# Refining a minibinder against a class I methyltransferase

The target is a class I SAM-dependent methyltransferase from Microbacteriaceae. Its site for the binder spans helices, strands and loops, and mixes aromatic side chains with several arginines.

Target sequence: MSSTPRSNATPGVQTAPATDWTPYYDAQSGRAVRPVLRQVLELRDPAVPGTAIDLGCGGGIETRYLLQNGWRVHAIDADPASAGRVRVGLSDTQLGRLSFRSARFEELADSPEGLPAADLVNACFSLPFCAPESFPALWAQICAALRPGAGFSGELFGPHDSWAGRPDMNFHSRAEVDELLGGLHVHSLIEDDRLGFSAFGRRHWHVFHIVARRSA

The binder has 66 residues and three helices.

Starting sequence: MKMTPKEIYRLVLLLMVDDYDDDEEEQEKSRSTLKKVFKENLGVTDFDESLEDADSAFEIVEEAEK

Folding the sequences together gives this model.
């Protein structure tokens, strides 16, 4: 058993962009678009796309989906290598509707510029990674970015999640989620509070799936 | 190919969230990716003993930063 697979000899990470996320992309192959994004888009006329913000765009699945559906997208992720990942497979016209900004949530929360105005803010499984002390300001910026009639799709974590002891993440009771959403029309709020699995074995998931809109 | 401990920390976070909807087979793929990354970048060779939960993975990364 002496063969060495050629594909394992990926070049080293360069300084800018410094990160090779090839192992992550291999693990992410085949993931579907998150249901909350599909659900929030169902609330509007598909012939009238708008401007979206994709907060924590990661490997770009939701950003590419939006671009393929005619949206202009402001994609934001703390990892500058996401700039390349979100662009994979896009036409020149779609690339012309994409902007990318590398920023941490804590930086966005403190930014005097705020977020651009948007018809949709999508934040799938990303907001829980904002530091707790920065989250109120980040949420205020998200709400300020929503135009009249704009949608929000995303997830928050609750205090029963296995990660609830982590000081660098934010967690919210159902009552706290209701309070955050108090200025929005809530189309769907689904609380998943269950023992499940992860790549590391058993995990208690406590997740709020949110589809909401700002009044027209 | 080489990832810093900070980059590996972020990979652990991303994979654990992206596993939300995964079935057991997809979770095994993610686990195999983590084992490869930890071996190649941090020299971890006792995968199943060392990588039993997310806290174990973070502890390994933090130790490697020393």
């Amino acid at each position: 058993m002496s063969s060495t697979p050629r594909s394992n000899a990926t070049p080293g990470v360069q300084t800018a962009p410094a990160t090779d996320w090839t192992p992550y992309y291999d693990a992410q192959s085949g993931r579907a678009v998150r249901p909350v994004l599909r659900q929030v888009l169902e609330l509007r006329d598909p012939a009238v796309p708008g401007t979206a913000i994709d907060l924590g765009c990661g490997g770009g699945i939701e950003t590419r989906y939006l671009l393929q559906n005619g949206w202009r997208v402001h994609a934001i992720d703390a990892d500058p290598a996401s700039a390349g990942r979100v662009r994979v497979g896009l036409s020149d016209t779609q690339l012309g509707r994409l902007s990318f900004r590398s920023a941490r949530f804590e930086e966005l929360a403190d930014s005097p510029e705020g977020l651009p105005a948007a018809d949709l803010v999508n934040a799938c499984f990303s907001l829980p990674f904002c530091a707790p002390e920065s989250f109120p300001a980040l949420w205020a910026q998200i709400c300020a970015a929503l135009r009249p009639g704009a949608g929000f799709s995303g997830e928050l974590f609750g205090p029963h999640d296995s990660w609830a002891g982590r000081p660098d993440m934010n967690f919210h009771s159902r009552a706290e989620v209701d309070e955050l959403l108090g200025g929005l029309h809530v189309h769907s709020l689904i609380e998943d509070d269950r023992l499940g699995f992860s790549a590391f074995g058993r995990r208690h998931w406590h997740v709020f799936h949110i589809v909401a809109r700002r009044s027209a | 190919m080489k990832m810093t401990p900070k980059e590996i920390y972020r990979l652990v976070l991303l994979l654990m969230v992206d596993d939300y909807d995964d079935d057991e087979e997809e979770q095994e793929k993610s686990r195999s990716t983590l084992k490869k990354v930890f071996k190649e970048n941090l020299g971890v060779t006792d995968f199943d003993e060392s990588l039993e939960d997310a806290d174990s993975a973070f502890e390994i990364v933090e130790e490697a930063e020393k």

At the outset, the binder's first helix lies against target Tyr24, Phe125, Phe129 and Trp163, and the loop after it reaches the strands bearing target Asp192, Trp205 and His209. All three helices touch the target loop that runs from Ser198 to Gly201.

Every structure and binding effect described here is predicted by computer, not measured. Each trial mutates the running best, which is at first the starting design.

## Trial 1: binder Glu26

With glutamine in place of Glu26, affinity for the target will probably stay put. The glutamate, in helix 2, has no lasting partner, whereas glutamine hydrogen-bonds to the backbone of target Ala27. Binder Asp22 also gains a salt bridge to target Arg194. Such polar contacts may only repay the cost of displacing water, and the mutation is not kept.

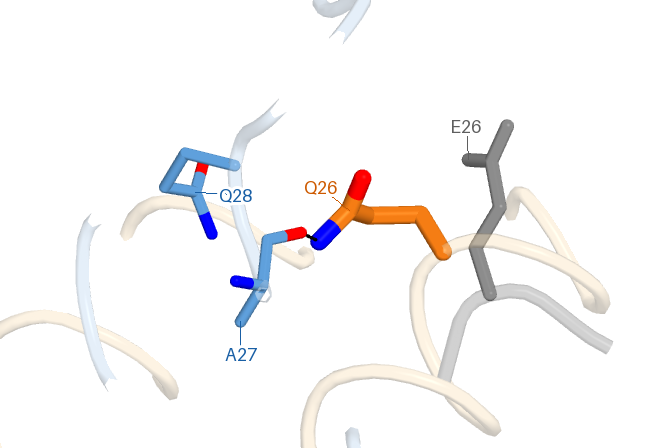
Glutamine (orange) in place of binder Glu26 (gray), with target Ala27 and Gln28 in blue. Throughout, dashed lines are the polar contacts of just the one model drawn; some don't hold up in repeat predictions, and the text doesn't count them.

## Trial 2: binder Asp19

Once asparagine stands in place of Asp19, binding is expected to stay level with the running best. At the end of helix 1, aspartate rests on target Ser198 and Ala199 and hydrogen-bonds to the latter's backbone. Asparagine merely grazes target Gln28, which suggests that the old contacts bring little net benefit. Asp19 stays.

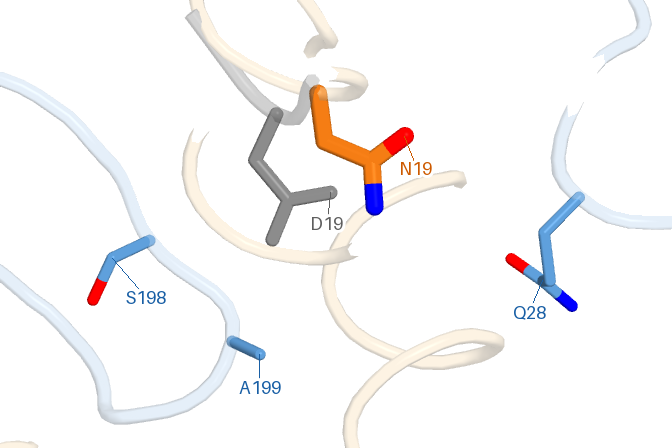
Asparagine in place of binder Asp19, with target Gln28, Ser198 and Ala199.

## Trial 3: binder Lys36 and Ala54

Following the introduction of glycine in place of Lys36 and lysine in place of Ala54, the complex shows greatly impaired predicted binding. Lys36, in helix 2, has no stable contact, while Ala54, in helix 3, fits against target Trp163 and Phe200. The variant cannot be placed reliably and is dropped. Lysine may crowd those rings, or glycine may destabilize its helix.

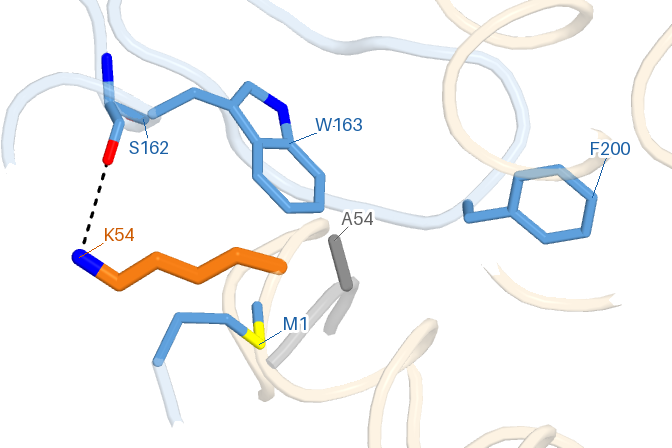
Lysine in place of binder Ala54, with target Ser162, Trp163 and Phe200.

## Trial 4: binder Glu7 and Met16

Weaker binding is computed for aspartate in place of Glu7 and lysine in place of Met16, both in helix 1. Glu7 only brushes target Thr19 and Trp21, but Met16 lies against target Trp163 and Phe200. Lysine there could be repelled by nearby target Arg203, although the variant's position is too uncertain to assign a cause. Neither mutation is kept.

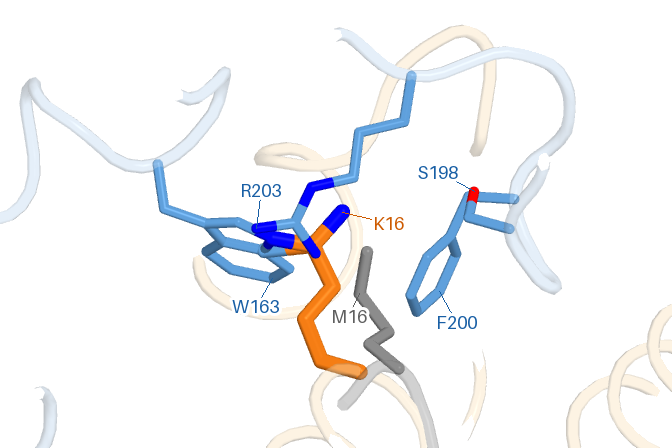
Lysine in place of binder Met16, with target Trp163, Phe200 and Arg203.

## Trial 5: binder Asp19 and Phe58

When glycine is introduced in place of Asp19 and leucine in place of Phe58, predicted binding improves. Glycine gives up the contacts with target Ser198 and Ala199, and leucine, in helix 3, preserves the packing against target Arg166. Elsewhere, binder Phe47 meets target Phe200, binder Asp55 hydrogen-bonds to target Trp163, and binder Glu62 pairs with target Arg166. Smaller side chains may let the binder settle better, though either mutation could be responsible. Both are carried forward.

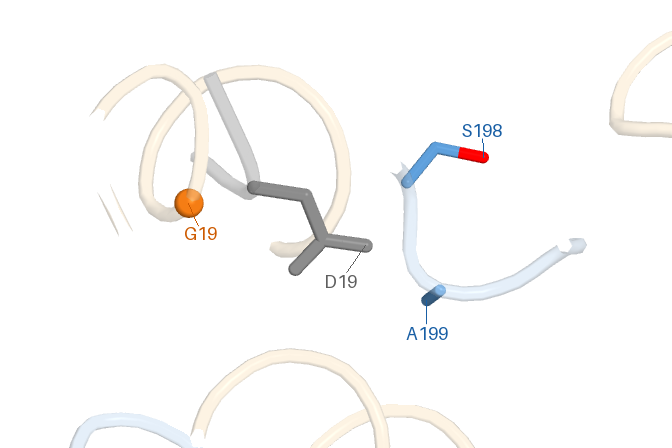
Glycine in place of binder Asp19, with target Ser198 and Ala199.

## Trial 6: binder Leu11 and Asp53

Tryptophan in place of Leu11, with serine in place of Asp53, leaves the binder's modelled hold tighter. In helix 1, leucine packs against target Tyr24, whereas tryptophan only skims that ring and target Gln28. Position 53, in a loop, remains at the edge of target Phe200. Binder Leu15 gains a contact with target Ala199, but the recent contacts of binder Phe47 and Glu62 disappear. These changes do not explain the gain. Both mutations join the running best.

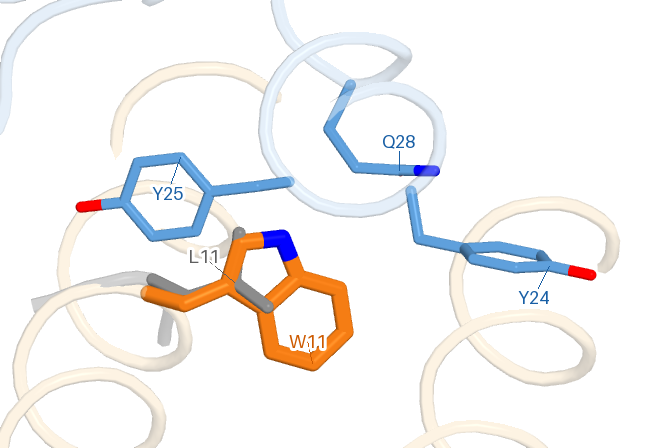
Tryptophan in place of binder Leu11, with target Tyr24, Tyr25 and Gln28.

## Trial 7: binder Tyr20 and Lys36

With isoleucine in place of Tyr20 and phenylalanine in place of Lys36, affinity is predicted to fall sharply. Lys36 has no regular partner. Tyr20, in the loop after helix 1, nestles among target Phe125, Trp205 and Val207 and hydrogen-bonds to target Asp192 and His209. Isoleucine has neither ring nor hydroxyl, making it the likelier cause, but the mutations are not separated and the variant has no dependable placement. Both are discarded.

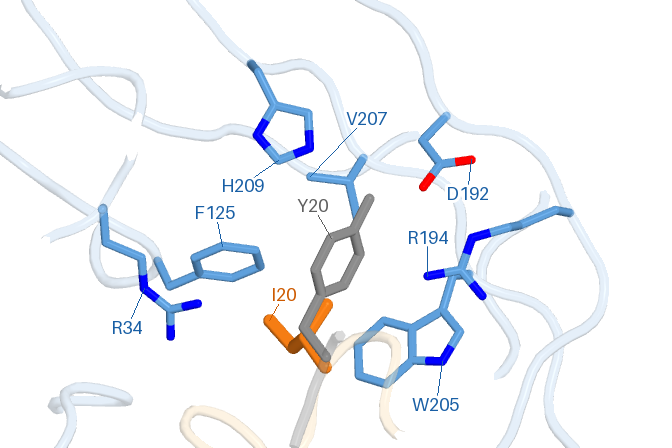
Isoleucine in place of binder Tyr20, overlaid on the earlier design's pose, with target Phe125, Asp192, Trp205 and His209.

## Trial 8: binder Met16

Once aspartate stands in place of Met16, binding is expected to increase relative to the running best. Methionine simply packs against target Trp163, Ser198, Phe200 and Arg203. Aspartate still touches both rings, but also forms a salt bridge with target Arg203 and hydrogen bonds to target Ser198 and the backbone of Ala199 and Phe200. Its own backbone bonds to that of target Ala199.

The binder shifts, bringing its Trp11 and Leu15 onto target Phe200 and its Leu14 onto target Phe129, while its Arg10 loses salt bridges to target Asp77 and Asp79. Backbone amides beside an arginine make a classic site for a carboxylate, which probably explains why a charge suits this aromatic neighborhood. Asp16 is carried forward.

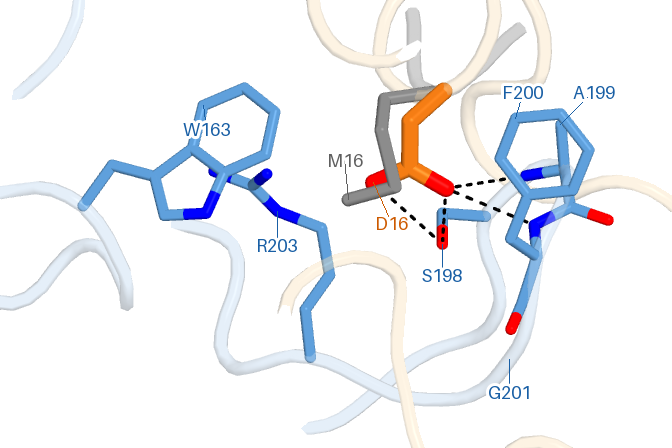
Aspartate in place of binder Met16, with target Trp163, Ser198, Ala199, Phe200 and Arg203.

## Trial 9: binder Gly19

Following the introduction of asparagine in place of Gly19, the complex shows much poorer predicted binding. Glycine lightly touches target Phe197 through Ala199. Asparagine presses on Ala199, and binder Asp16 loses its backbone-to-backbone bond with that residue. Asparagine matches aspartate in trial 2, so both may take up room that glycine leaves free, perhaps at greater cost once Asp16 engages the loop. Gly19 stays.

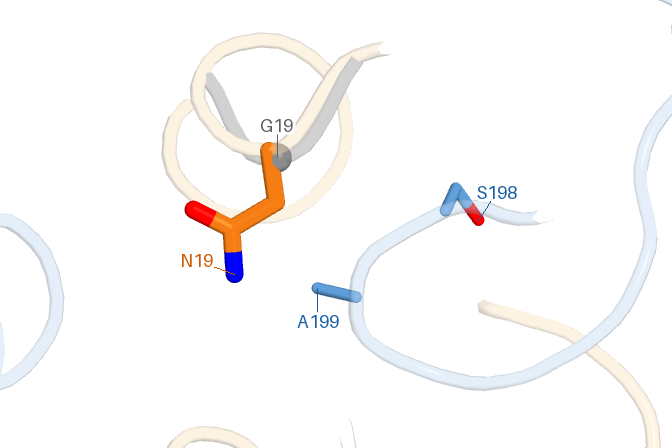
Asparagine in place of binder Gly19, with target Ser198 and Ala199.

## Trial 10: binder Asp16 and Lys29

Far weaker binding is computed for phenylalanine in place of Asp16 and histidine in place of Lys29. Phenylalanine lies against target Trp163, Arg203 and Trp205, but the aspartate's salt bridge and hydrogen bonds vanish and the binder shifts. In helix 2, histidine loses the lysine's contact with target Ala27. The missing polar network is the more plausible cause. Neither mutation is kept.

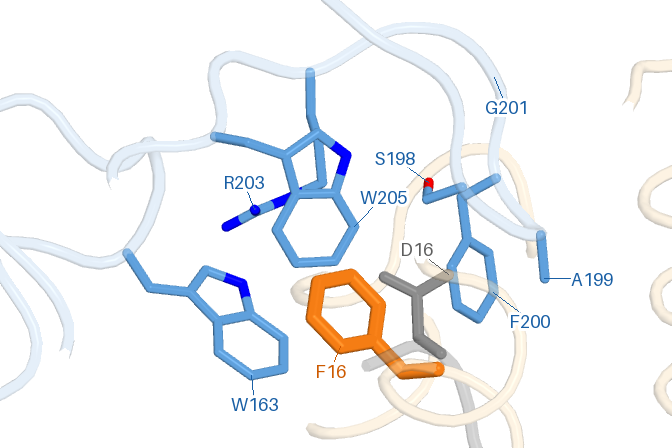
Phenylalanine in place of binder Asp16, with target Trp163, Phe200, Arg203 and Trp205.

## Trial 11: binder Lys2 and Asp16

Methionine in place of Lys2, with isoleucine in place of Asp16, leaves the predicted hold looser. Position 2, in the opening loop, loses only a glancing contact with target Thr19. Isoleucine fits against target Trp163, Phe200, Arg203 and Trp205 without polar bonds. Binder Arg10 recovers its salt bridges, while the packing gained in trial 8 is lost. Hydrophobic contact apparently cannot replace the carboxylate, and the pair is dropped.

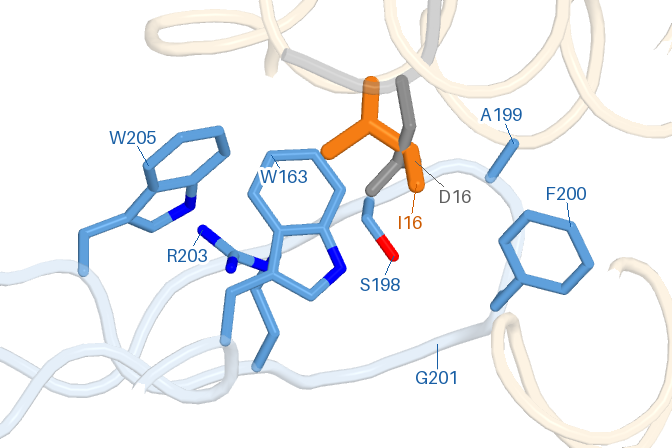
Isoleucine in place of binder Asp16, with target Trp163, Phe200, Arg203 and Trp205.

## Trial 12: binder Leu13

When isoleucine is introduced in place of Leu13, predicted binding declines steeply. From helix 1, both side chains touch target Trp163 and Arg166, and isoleucine adds target Phe129. However, binder Asp16 loses its bonds to target Ala199 while gaining one to Trp163, and binder Trp11 leaves target Phe200. Branching closer to the backbone may disturb the seating of the helix. Leu13 stays.

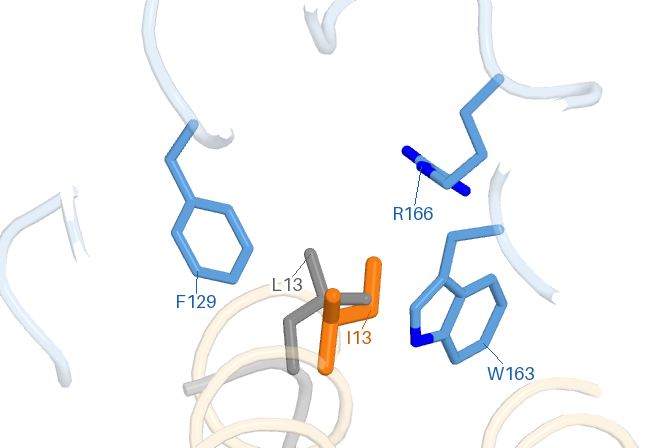
Isoleucine in place of binder Leu13, with target Phe129, Trp163 and Arg166.

## Trial 13: binder Lys29

With histidine alone in place of Lys29, affinity is predicted to remain about the same. Here both side chains rest against target Ala27. This tolerance points to binder Phe16 as the main source of the loss in trial 10. The running best keeps its lysine.

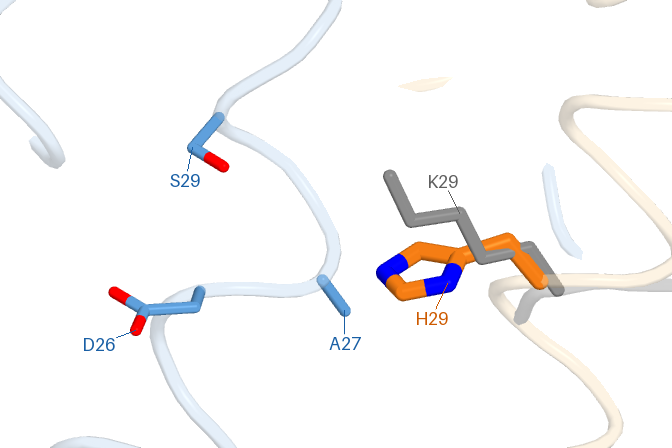
Histidine in place of binder Lys29, with target Asp26, Ala27 and Ser29.

## Trial 14: binder Gln27

Once lysine stands in place of Gln27, binding is expected to drop far below the running best. Glutamine, in helix 2, lies on target Phe197 and hydrogen-bonds to the backbone of target Ser198 and Gly201. Lysine retains only the packing, and binder Asp16 loses its backbone-to-backbone bond with target Ala199. An amide both donates and accepts hydrogen bonds, which may suit this loop better than lysine's donor-only tip. Gln27 stays.

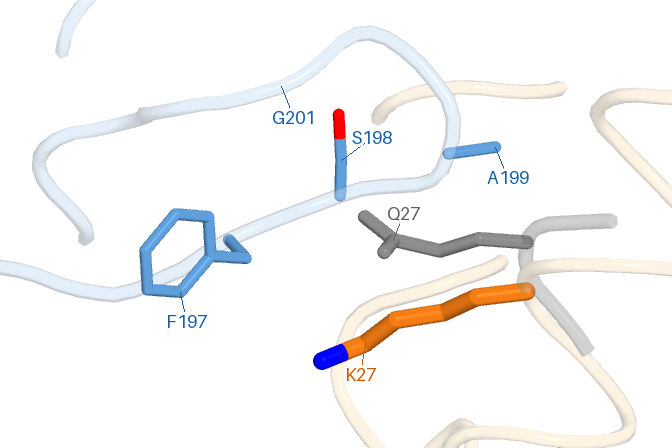
Lysine in place of binder Gln27, with target Phe197, Ser198 and Gly201.

## Trial 15: binder Leu51

Following the introduction of valine in place of Leu51, the modelled complex shows impaired binding. Leucine, in the loop before helix 3, brushes target Phe200 and Gly201, and valine reaches only Phe200. Binder Trp11 leaves that ring, and binder Asp16 loses its bonds to target Ala199, so leucine may support the interface indirectly. It is retained.

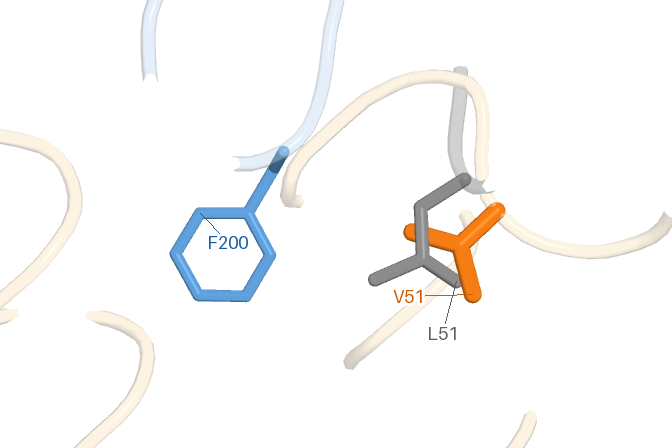
Valine in place of binder Leu51, with target Phe200.

## Trial 16: binder Leu13 and Glu40

Weaker binding is computed for isoleucine in place of Leu13 and glycine in place of Glu40. Isoleucine again adds target Phe129, while glycine removes a hydrogen bond from helix 2 to target Tyr24. Binder Trp11 parts from target Tyr25 and Phe200, and binder Tyr9 loses its bond to target Arg166. The contacts do not show why the penalty is milder than in trial 12. Neither mutation is kept.

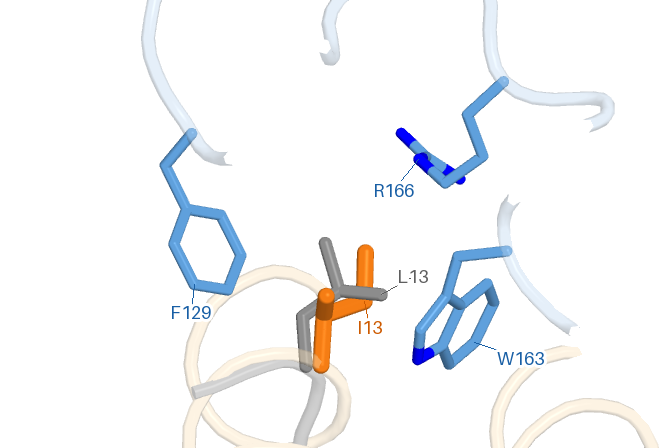
Isoleucine in place of binder Leu13, with target Phe129, Trp163 and Arg166.

## Trial 17: binder Ser30 and Leu51

Tryptophan in place of Ser30, with asparagine in place of Leu51, leaves the predicted hold much looser. Serine, in helix 2, sits against target Ala199 and Phe200, whereas tryptophan exchanges Phe200 for target Ala27 and Gln28. Asparagine scarcely reaches Phe200. Binder Trp11 again leaves that ring, and binder Asp16 loses its backbone-to-backbone bond. Either the added bulk or the loss of leucine could be responsible, and both mutations are discarded.

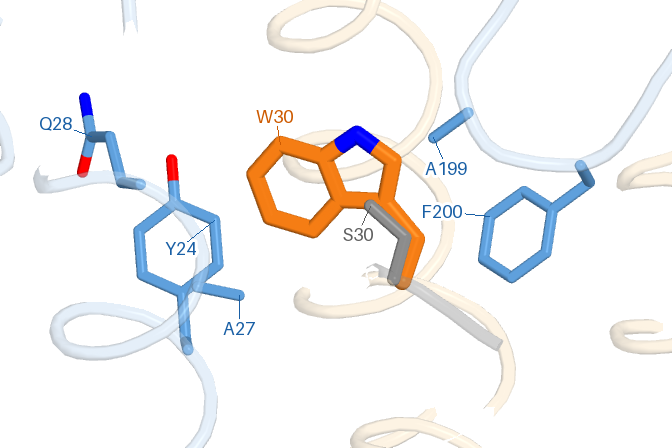
Tryptophan in place of binder Ser30, with target Ala27, Gln28, Ala199 and Phe200.

## What this target wants from a binder

The best design is that of trial 8, carrying Trp11, Asp16, Gly19, Ser53 and Leu58. It is predicted to bind far better than the starting design, and its interface is modelled with confidence.

Final sequence: MKMTPKEIYRWVLLLDVDGYDDDEEEQEKSRSTLKKVFKENLGVTDFDESLESADSALEIVEEAEK

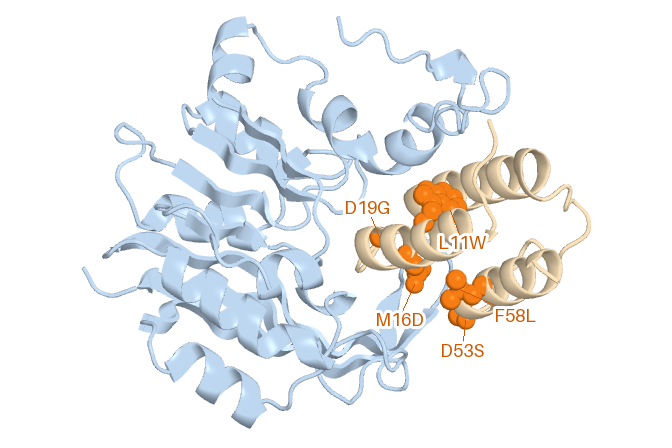
The final complex, with the target pale blue, the binder pale orange and side chains that differ from the start as orange spheres.

The predictions favor a close polar fit to the target loop from Ser198 to Gly201. On the binder, this means aspartate at 16 to engage the loop and target Arg203, glycine at 19 to leave room, and glutamine at 27 to bond with the loop's backbone.

Around that center, they favor leucine at binder position 13 against target Trp163, leucine at 51 beside target Phe200 and, less certainly, tyrosine at 20 reaching target Asp192 and His209. Binder Trp11, Leu14, Leu15 and Val17 cover the target's aromatic rings, and binder Asp18 pairs with target Arg31 and Arg34. Binder Trp11, Ser53 and Leu58 each arrive with a second mutation, so their separate worth is unknown.

The predictions discourage hydrophobic or positive replacements for binder Asp16, asparagine in place of Gly19, lysine at 27, and even the conservative choices of isoleucine at 13 and valine at 51. Paired mutations also suggest keeping positions 30 and 54 small. In these models, a new contact seldom compensates for disturbing the bonds between binder Asp16 and the target loop.